Binder mutations against a myosin motor domain-containing protein

The target is a myosin motor domain-containing protein from Bilateria.

Target sequence: GDYIWIEPSSGREFDVAIGARVVSSEGRRIQVINDDCKEQWIATDRRIKTMHPSSIHGVEDMISLGDLHEAGILRNLLIRYNENLIYTYTGSILVAVNPYQILPIYTADQIKMYKDRKIGELPPHIFAIGDNAYTNMKRFAQDQCVIISGESGAGKTESTKLILQFLAAISGQHSWIEQQILEANPILEGF

Starting binder sequence: MKKKKKKRRIILIEDIDFNSDDFDVVVVDVFEEDGEVDELKVTLYSFKGGKLEKKDEFKIKLN

All structures and binding effects described here are computed predictions rather than measurements.

1. Ile11Leu with Leu40Arg is predicted to bind far worse than the starting binder, which remains the baseline. Originally, binder Ile11 pairs its backbone with target strand residues Gln144 and Val146, while binder Leu40 rests on the target's helical Leu167 and Ala168. The variant has no reliable pose to interpret, though arginine is plausibly a poor match for that nonpolar patch.

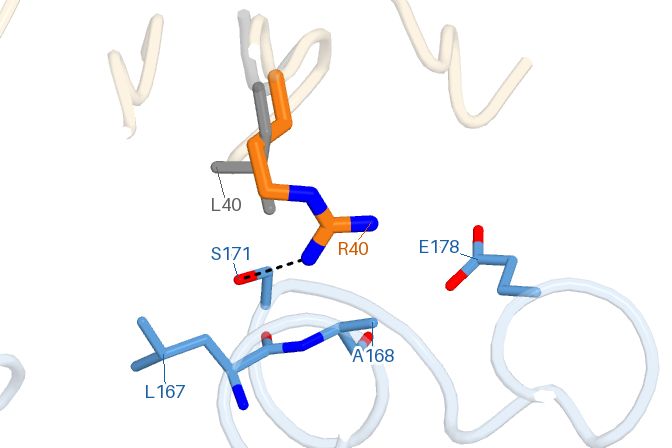
Leu40Arg near target Leu167, Ala168, Ser171 and Glu178, with the old side chain gray, the new one orange and target residues blue. Here and below, any dashes link polar atoms that lie close in one sampled model; the discussion ignores those that don't recur across predictions.

2. Ile16Leu with Leu62Lys leaves predicted binding about the same, and neither is kept. Binder residue 16 only grazes the target in either form. In the binder's terminal loop, Lys62 trades leucine's contacts with target Ser171, Gly172, His174 and Ile177 for packing and a backbone hydrogen bond with Gln173, which may compensate.

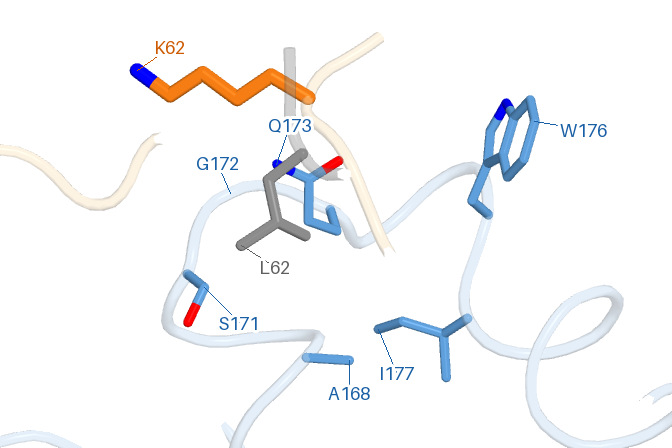
Leu62Lys beside target Ser171, Gly172, Gln173 and Ile177.

3. For Asp15Gln with Phe58Ile, the predicted effect is roughly neutral, so the baseline stands. Gln15 preserves backbone pairing with target Ile148 and hydrogen bonds to Ser149. On the binder's fourth strand, the smaller Ile58 retains target Ile187 but gives up Ala184 and Leu188. New contacts elsewhere, including binder Ile60 against target Ile181, may offset this.

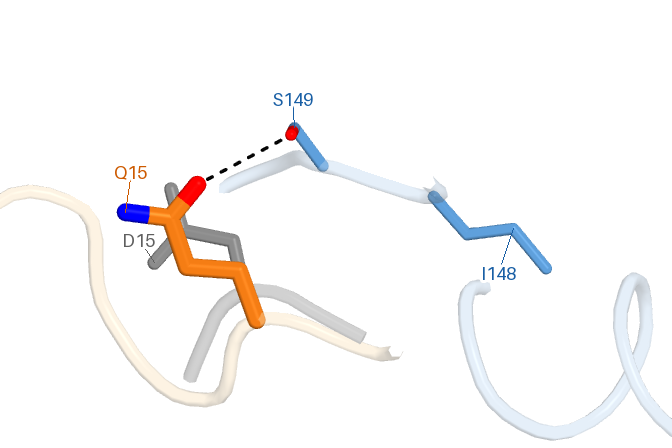
Asp15Gln with target Ile148 and Ser149.

4. Leu44Phe with Leu62Phe is predicted to stabilize the complex, and both enter the baseline. On the binder's third strand, residue 44 keeps target Phe191 and exchanges Ile187 and Leu188 for Leu164. Residue 62 stays on target Ser171 and Gly172, exchanging Ile177 and a backbone hydrogen bond to His174 for Ala168 and Trp176. Broad rings may cover these surfaces better than leucine, especially over small alanine and glycine residues, but their separate contributions are unknown.

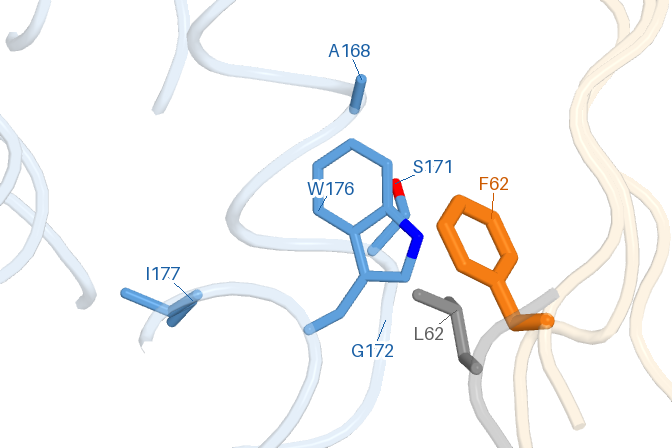
Leu62Phe among target Ala168, Ser171, Gly172, Trp176 and Ile177.

5. With Leu12Gln and Phe62Trp, predicted binding is weaker, and the pair is dropped. Binder Leu12 had nestled against target Val146, Ile163 and Leu164. The variant adopts another pose, in which Gln12 pairs its backbone with target Leu94, and Trp62 touches Leu167, Ala168 and Gln173 and hydrogen bonds to Ser171. Placing a polar amide in a hydrophobic cluster may disfavor the earlier arrangement.

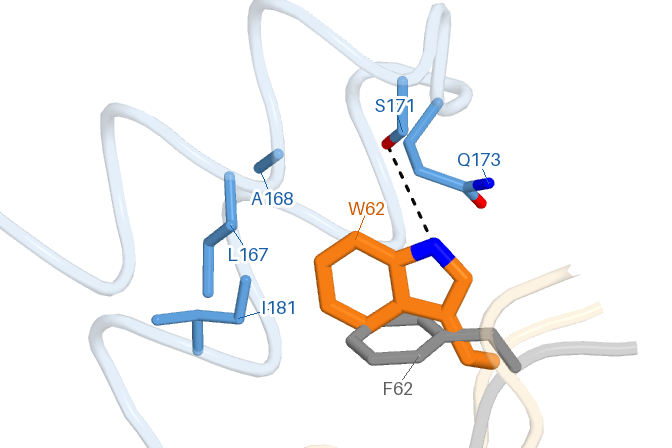
Phe62Trp near target Leu167, Ala168, Ser171 and Gln173, with the earlier binder superimposed.

6. Ile10Val with Phe44Met is predicted to destabilize the complex and is not retained. Binder Ile10 reaches target Ala133, Tyr134, Met137 and Leu167, whereas valine, one carbon shorter, reaches only Leu167. Met44 keeps target Phe191 but loses Leu164. Both mutations thin the hydrophobic packing, so either could be responsible.

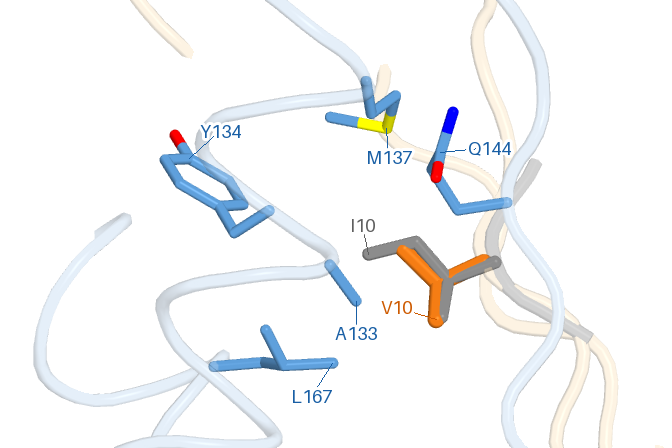
Ile10Val with target Ala133, Tyr134, Met137 and Leu167.

7. Glu14Asn with Phe58Leu makes little predicted difference, and the baseline is unchanged. Asn14 still lies against target Lys156 but lacks glutamate's packing and hydrogen bond with Thr157. Leu58 merely brushes target Ile187, where phenylalanine covered both Ile187 and Leu188. These contacts appear dispensable here.

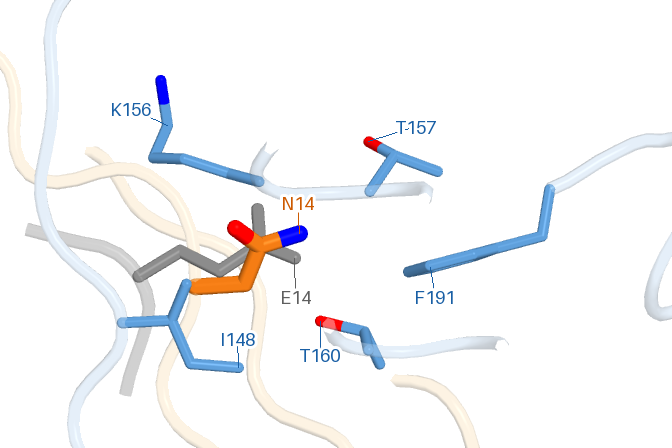
Glu14Asn near target Lys156 and Thr157.

8. The predicted effect of Ile13Ser with Leu40Lys is strongly negative, and both are discarded. Ser13 maintains backbone pairing with target Val146 and Ile148 but no longer covers Cys145. Lys40 leaves target Ala168 and Ser171 to lie against Tyr134 and hydrogen bond to the Leu167 backbone. Several other binder contacts disappear, suggesting that polar bonds alone cannot replace the nonpolar packing.

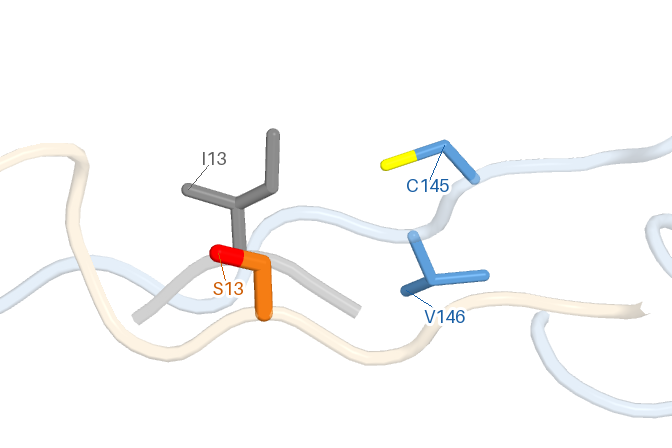
Ile13Ser beside target Cys145 and Val146.

9. Phe18Leu with Val42Lys is predicted to bind worse, so the baseline holds. Binder loop residue 18 makes only glancing contact before and after. Lys42 touches target Leu164, as valine did, but brings a charge to a hydrophobic surface. That may explain why binder Phe44 loses target Phe191 and binder Phe58 loses target Leu188.

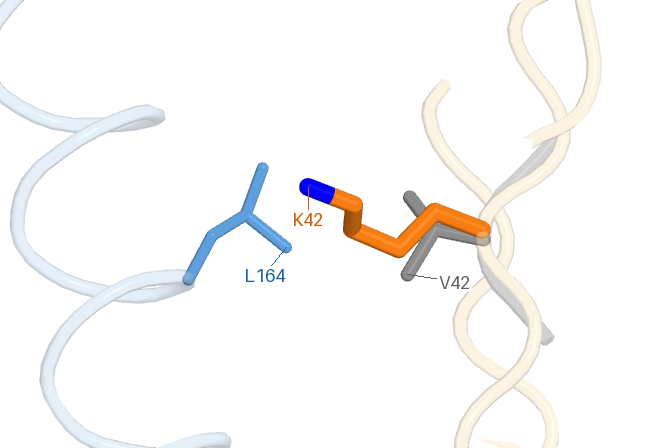
Val42Lys next to target Leu164.

10. Leu12Ile with Val28Trp weakens predicted binding and is set aside. Ile12 retains target Ile163 and Leu164 while swapping Val146 for Ile148. On the binder's second strand, Trp28 extends valine's contact with target Leu167 to Leu164 and Ala168. However, binder Val37, Leu40 and Val42 all lose contacts along the same helix, so the bulky ring may be displacing its neighbors.

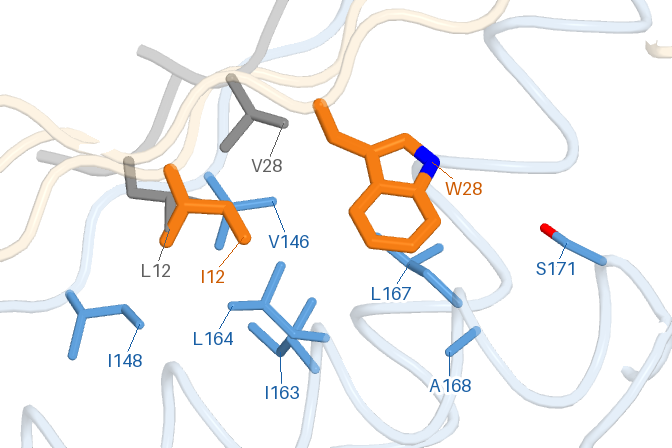
Leu12Ile and Val28Trp with target Val146, Ile148, Ile163, Leu164, Leu167 and Ala168.

11. Leu40Ala with Ile60Ala has a negative predicted effect, and neither carries forward. Leu40 had covered target Ala168 and Ser171, but alanine makes no consistent contact. Binder residue 60 is marginal in both forms. Binder Val28 and Val42 also lose their hold on the helix, consistent with position 40 needing enough bulk to support the surrounding packing.

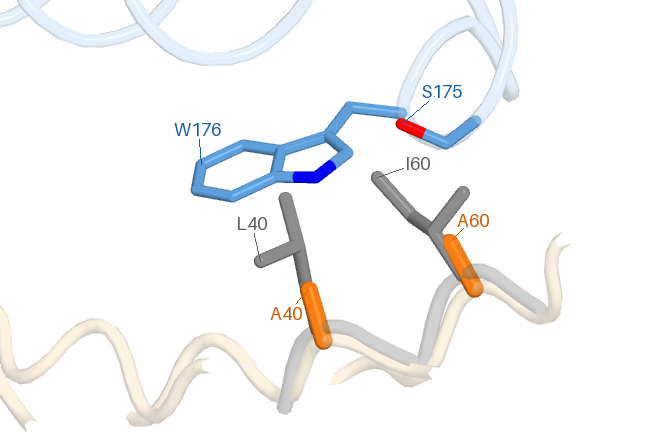
Ile60Ala and Leu40Ala with target Ser175 and Trp176, with the earlier binder superimposed.

12. With Glu14Leu and Asp15Leu, predicted binding is stronger, and this variant becomes the baseline. The binder's first strand slides by one residue along the target strand. Leu14 leaves glutamate's site at target Lys156 and Thr157 and assumes Ile13's former role, covering Cys145 and pairing with Val146 and Ile148. Leu15 packs against target Lys156, and binder Ile16 takes over Asp15's backbone pairing with target Ile148. Binder Ile11 now occupies Ile10's former pocket. Replacing two acids lengthens the strand's hydrophobic stretch, which probably suits this register, although neither mutation is tested alone.

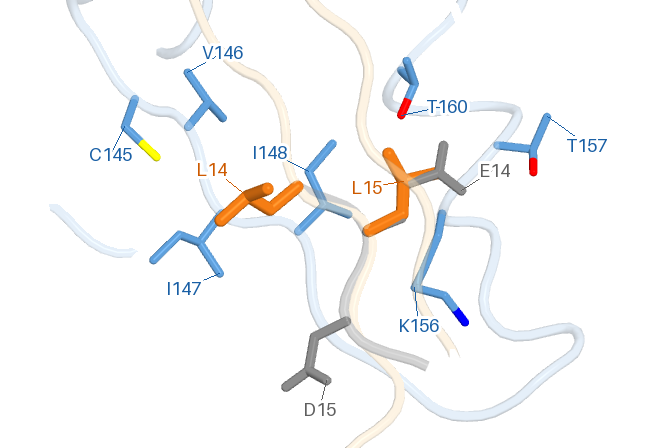
Glu14Leu and Asp15Leu with target Cys145, Val146, Ile148, Lys156 and Thr157.

13. Ile16Arg with Phe62Met is predicted to destabilize the complex greatly and is not adopted. Ile16 pairs its backbone with target Ile148 and Gly150, whereas Arg16 only skims Gly150 and Lys156. Met62 keeps target Ser171 and Gly172 and gains Ile177, but loses Ala168 and Gln180. Binder Leu14 also leaves target Cys145, so loosened strand pairing may contribute alongside loss of the ring.

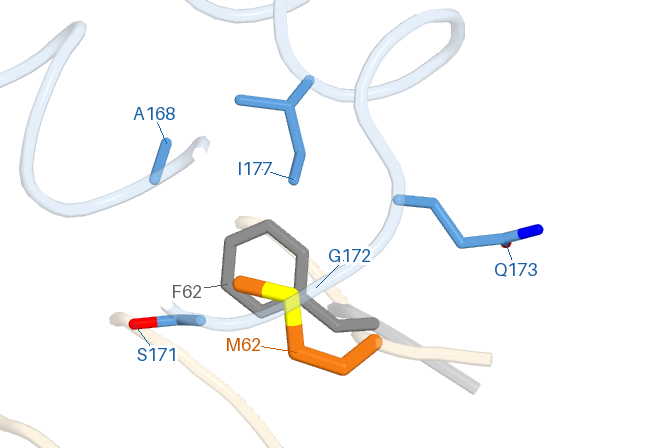
Phe62Met near target Ala168, Ser171, Gly172 and Ile177, with the earlier binder superimposed.

14. Ile11Phe with Leu40Val makes predicted binding much weaker, leaving the baseline in place. Ile11 had filled the pocket formed by target Ala133, Met137 and Leu167. Phe11 instead sits on target Cys145 and pairs with Gln144 and Val146, returning the strand to its starting register, perhaps because the ring fits the pocket poorly. The shorter Val40 loses target Leu167 and Ala168 and only grazes Ser171.

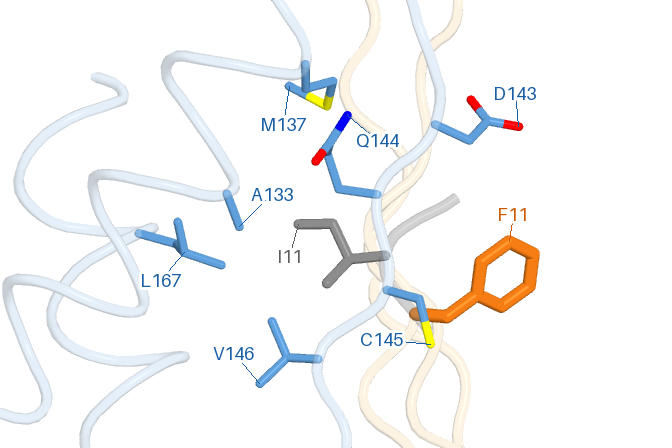
Ile11Phe with target Ala133, Met137, Gln144, Cys145, Val146 and Leu167.

15. Leu15Gln with Val26Ile is predicted to bind far worse and is dropped. Gln15 abandons leucine's contact with target Lys156, pairs with Ile148 and hydrogen bonds to Ser149, again restoring the starting register. Ile26 touches target Thr160 more fully than valine did. Glutamine was tolerated in variant 3, when the strand already lay in that register, suggesting that Leu15 helps hold the shifted one.

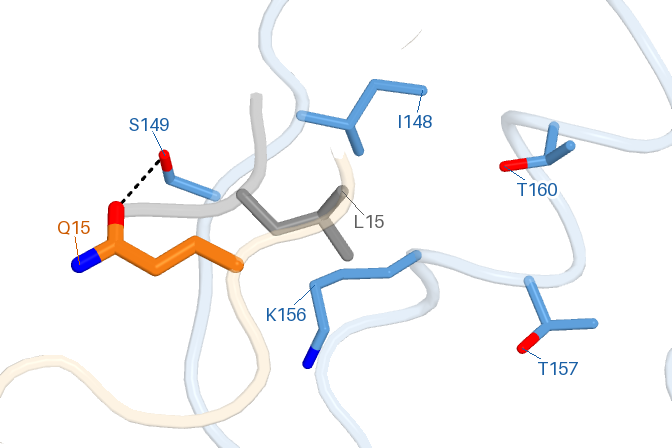
Leu15Gln near target Ile148, Ser149 and Lys156.

16. For Val30Gly with Phe62Tyr, the predicted effect is strongly negative, and the baseline stays. Val30 had rested on target Met137, and Phe62 on target Ala168, Ser171, Gly172 and Gln180. The binder takes a different pose, with neither new residue in stable contact. Glycine may weaken the binder's second strand, or the tyrosine hydroxyl may be hard to accommodate; the two cannot be separated.

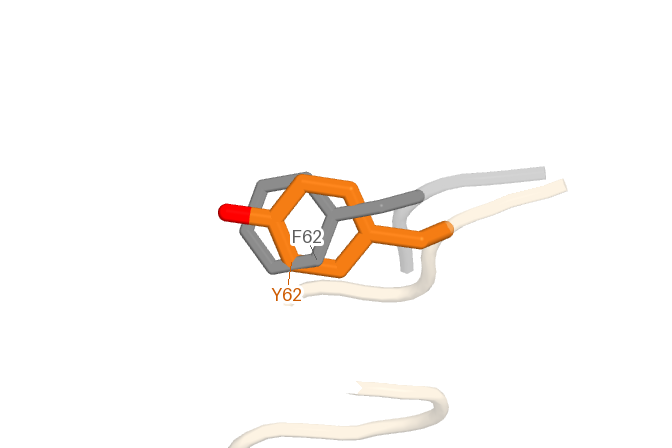
Phe62Tyr with the earlier binder superimposed and no target residue near enough to draw.

17. Glu32Asp with Phe44Met leaves predicted binding essentially unchanged, and neither is kept. The shorter Asp32 loses glutamate's salt bridge to target Lys138, while Met44 retains target Phe191 but not Leu164. Neither lost contact seems essential. This points toward Ile10Val as the costlier mutation in variant 6, although the baseline was different then.

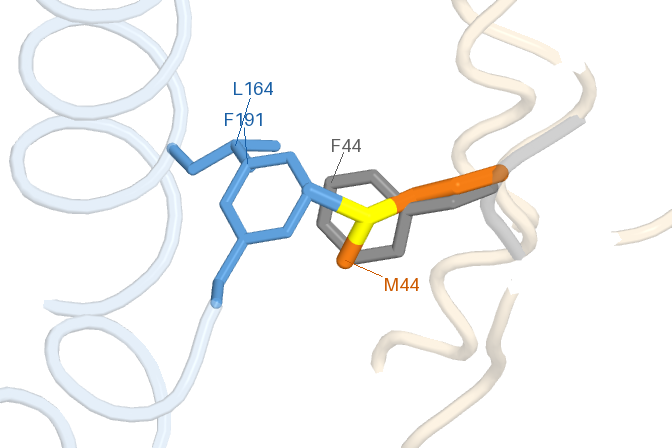
Phe44Met beside target Leu164 and Phe191.

The best design is variant 12, carrying Glu14Leu, Asp15Leu, Leu44Phe and Leu62Phe. It is predicted to bind far better than the starting binder, with a confidently modelled interface.

Final binder sequence: MKKKKKKRRIILILLIDFNSDDFDVVVVDVFEEDGEVDELKVTFYSFKGGKLEKKDEFKIKFN

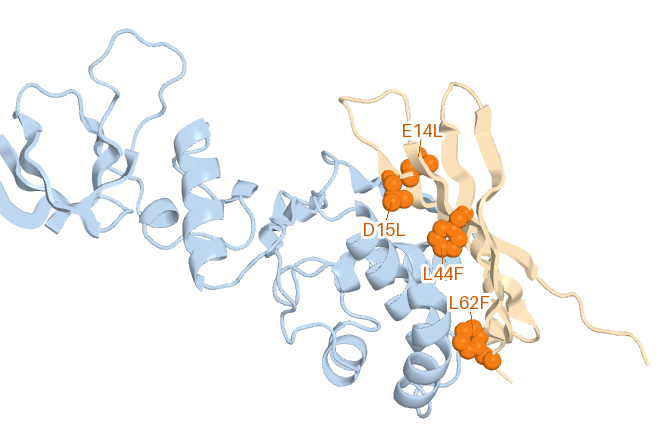
The final complex, with the target pale blue, the binder pale orange and side chains that differ from the start as orange spheres.

Against this target, the predictions favor a hydrophobic binder strand whose positions 10, 12, 14 and 16 pair with the target backbone from Gln144 to Gly150. Leu12 and Leu14 cover target Cys145. On the strand's other face, Ile11 fills the pocket at target Ala133, Met137 and Leu167, Ile13 meets Ile148 and Thr160, and Leu15 lies against Lys156. Leucine and isoleucine suit this stretch.

Across the target helices, the predictions favor leucine at binder position 40 against Leu167 and Ala168, and valines at 30 and 42 against Met137 and Leu164. Phenylalanine is favored at 62, over target Ala168, Ser171 and Gly172, although lysine there roughly matched the original leucine. Positions 44 and 58 tolerate some nonpolar alternatives to phenylalanine, and the salt bridge from Glu32 appears optional.

The predictions disfavor polar or charged residues within the first strand's hydrophobic stretch, charge at 40 or 42, smaller side chains at 30 or 40, and large rings at 11 or 28. Because every variant combines two mutations, these preferences remain inferences about the individual positions.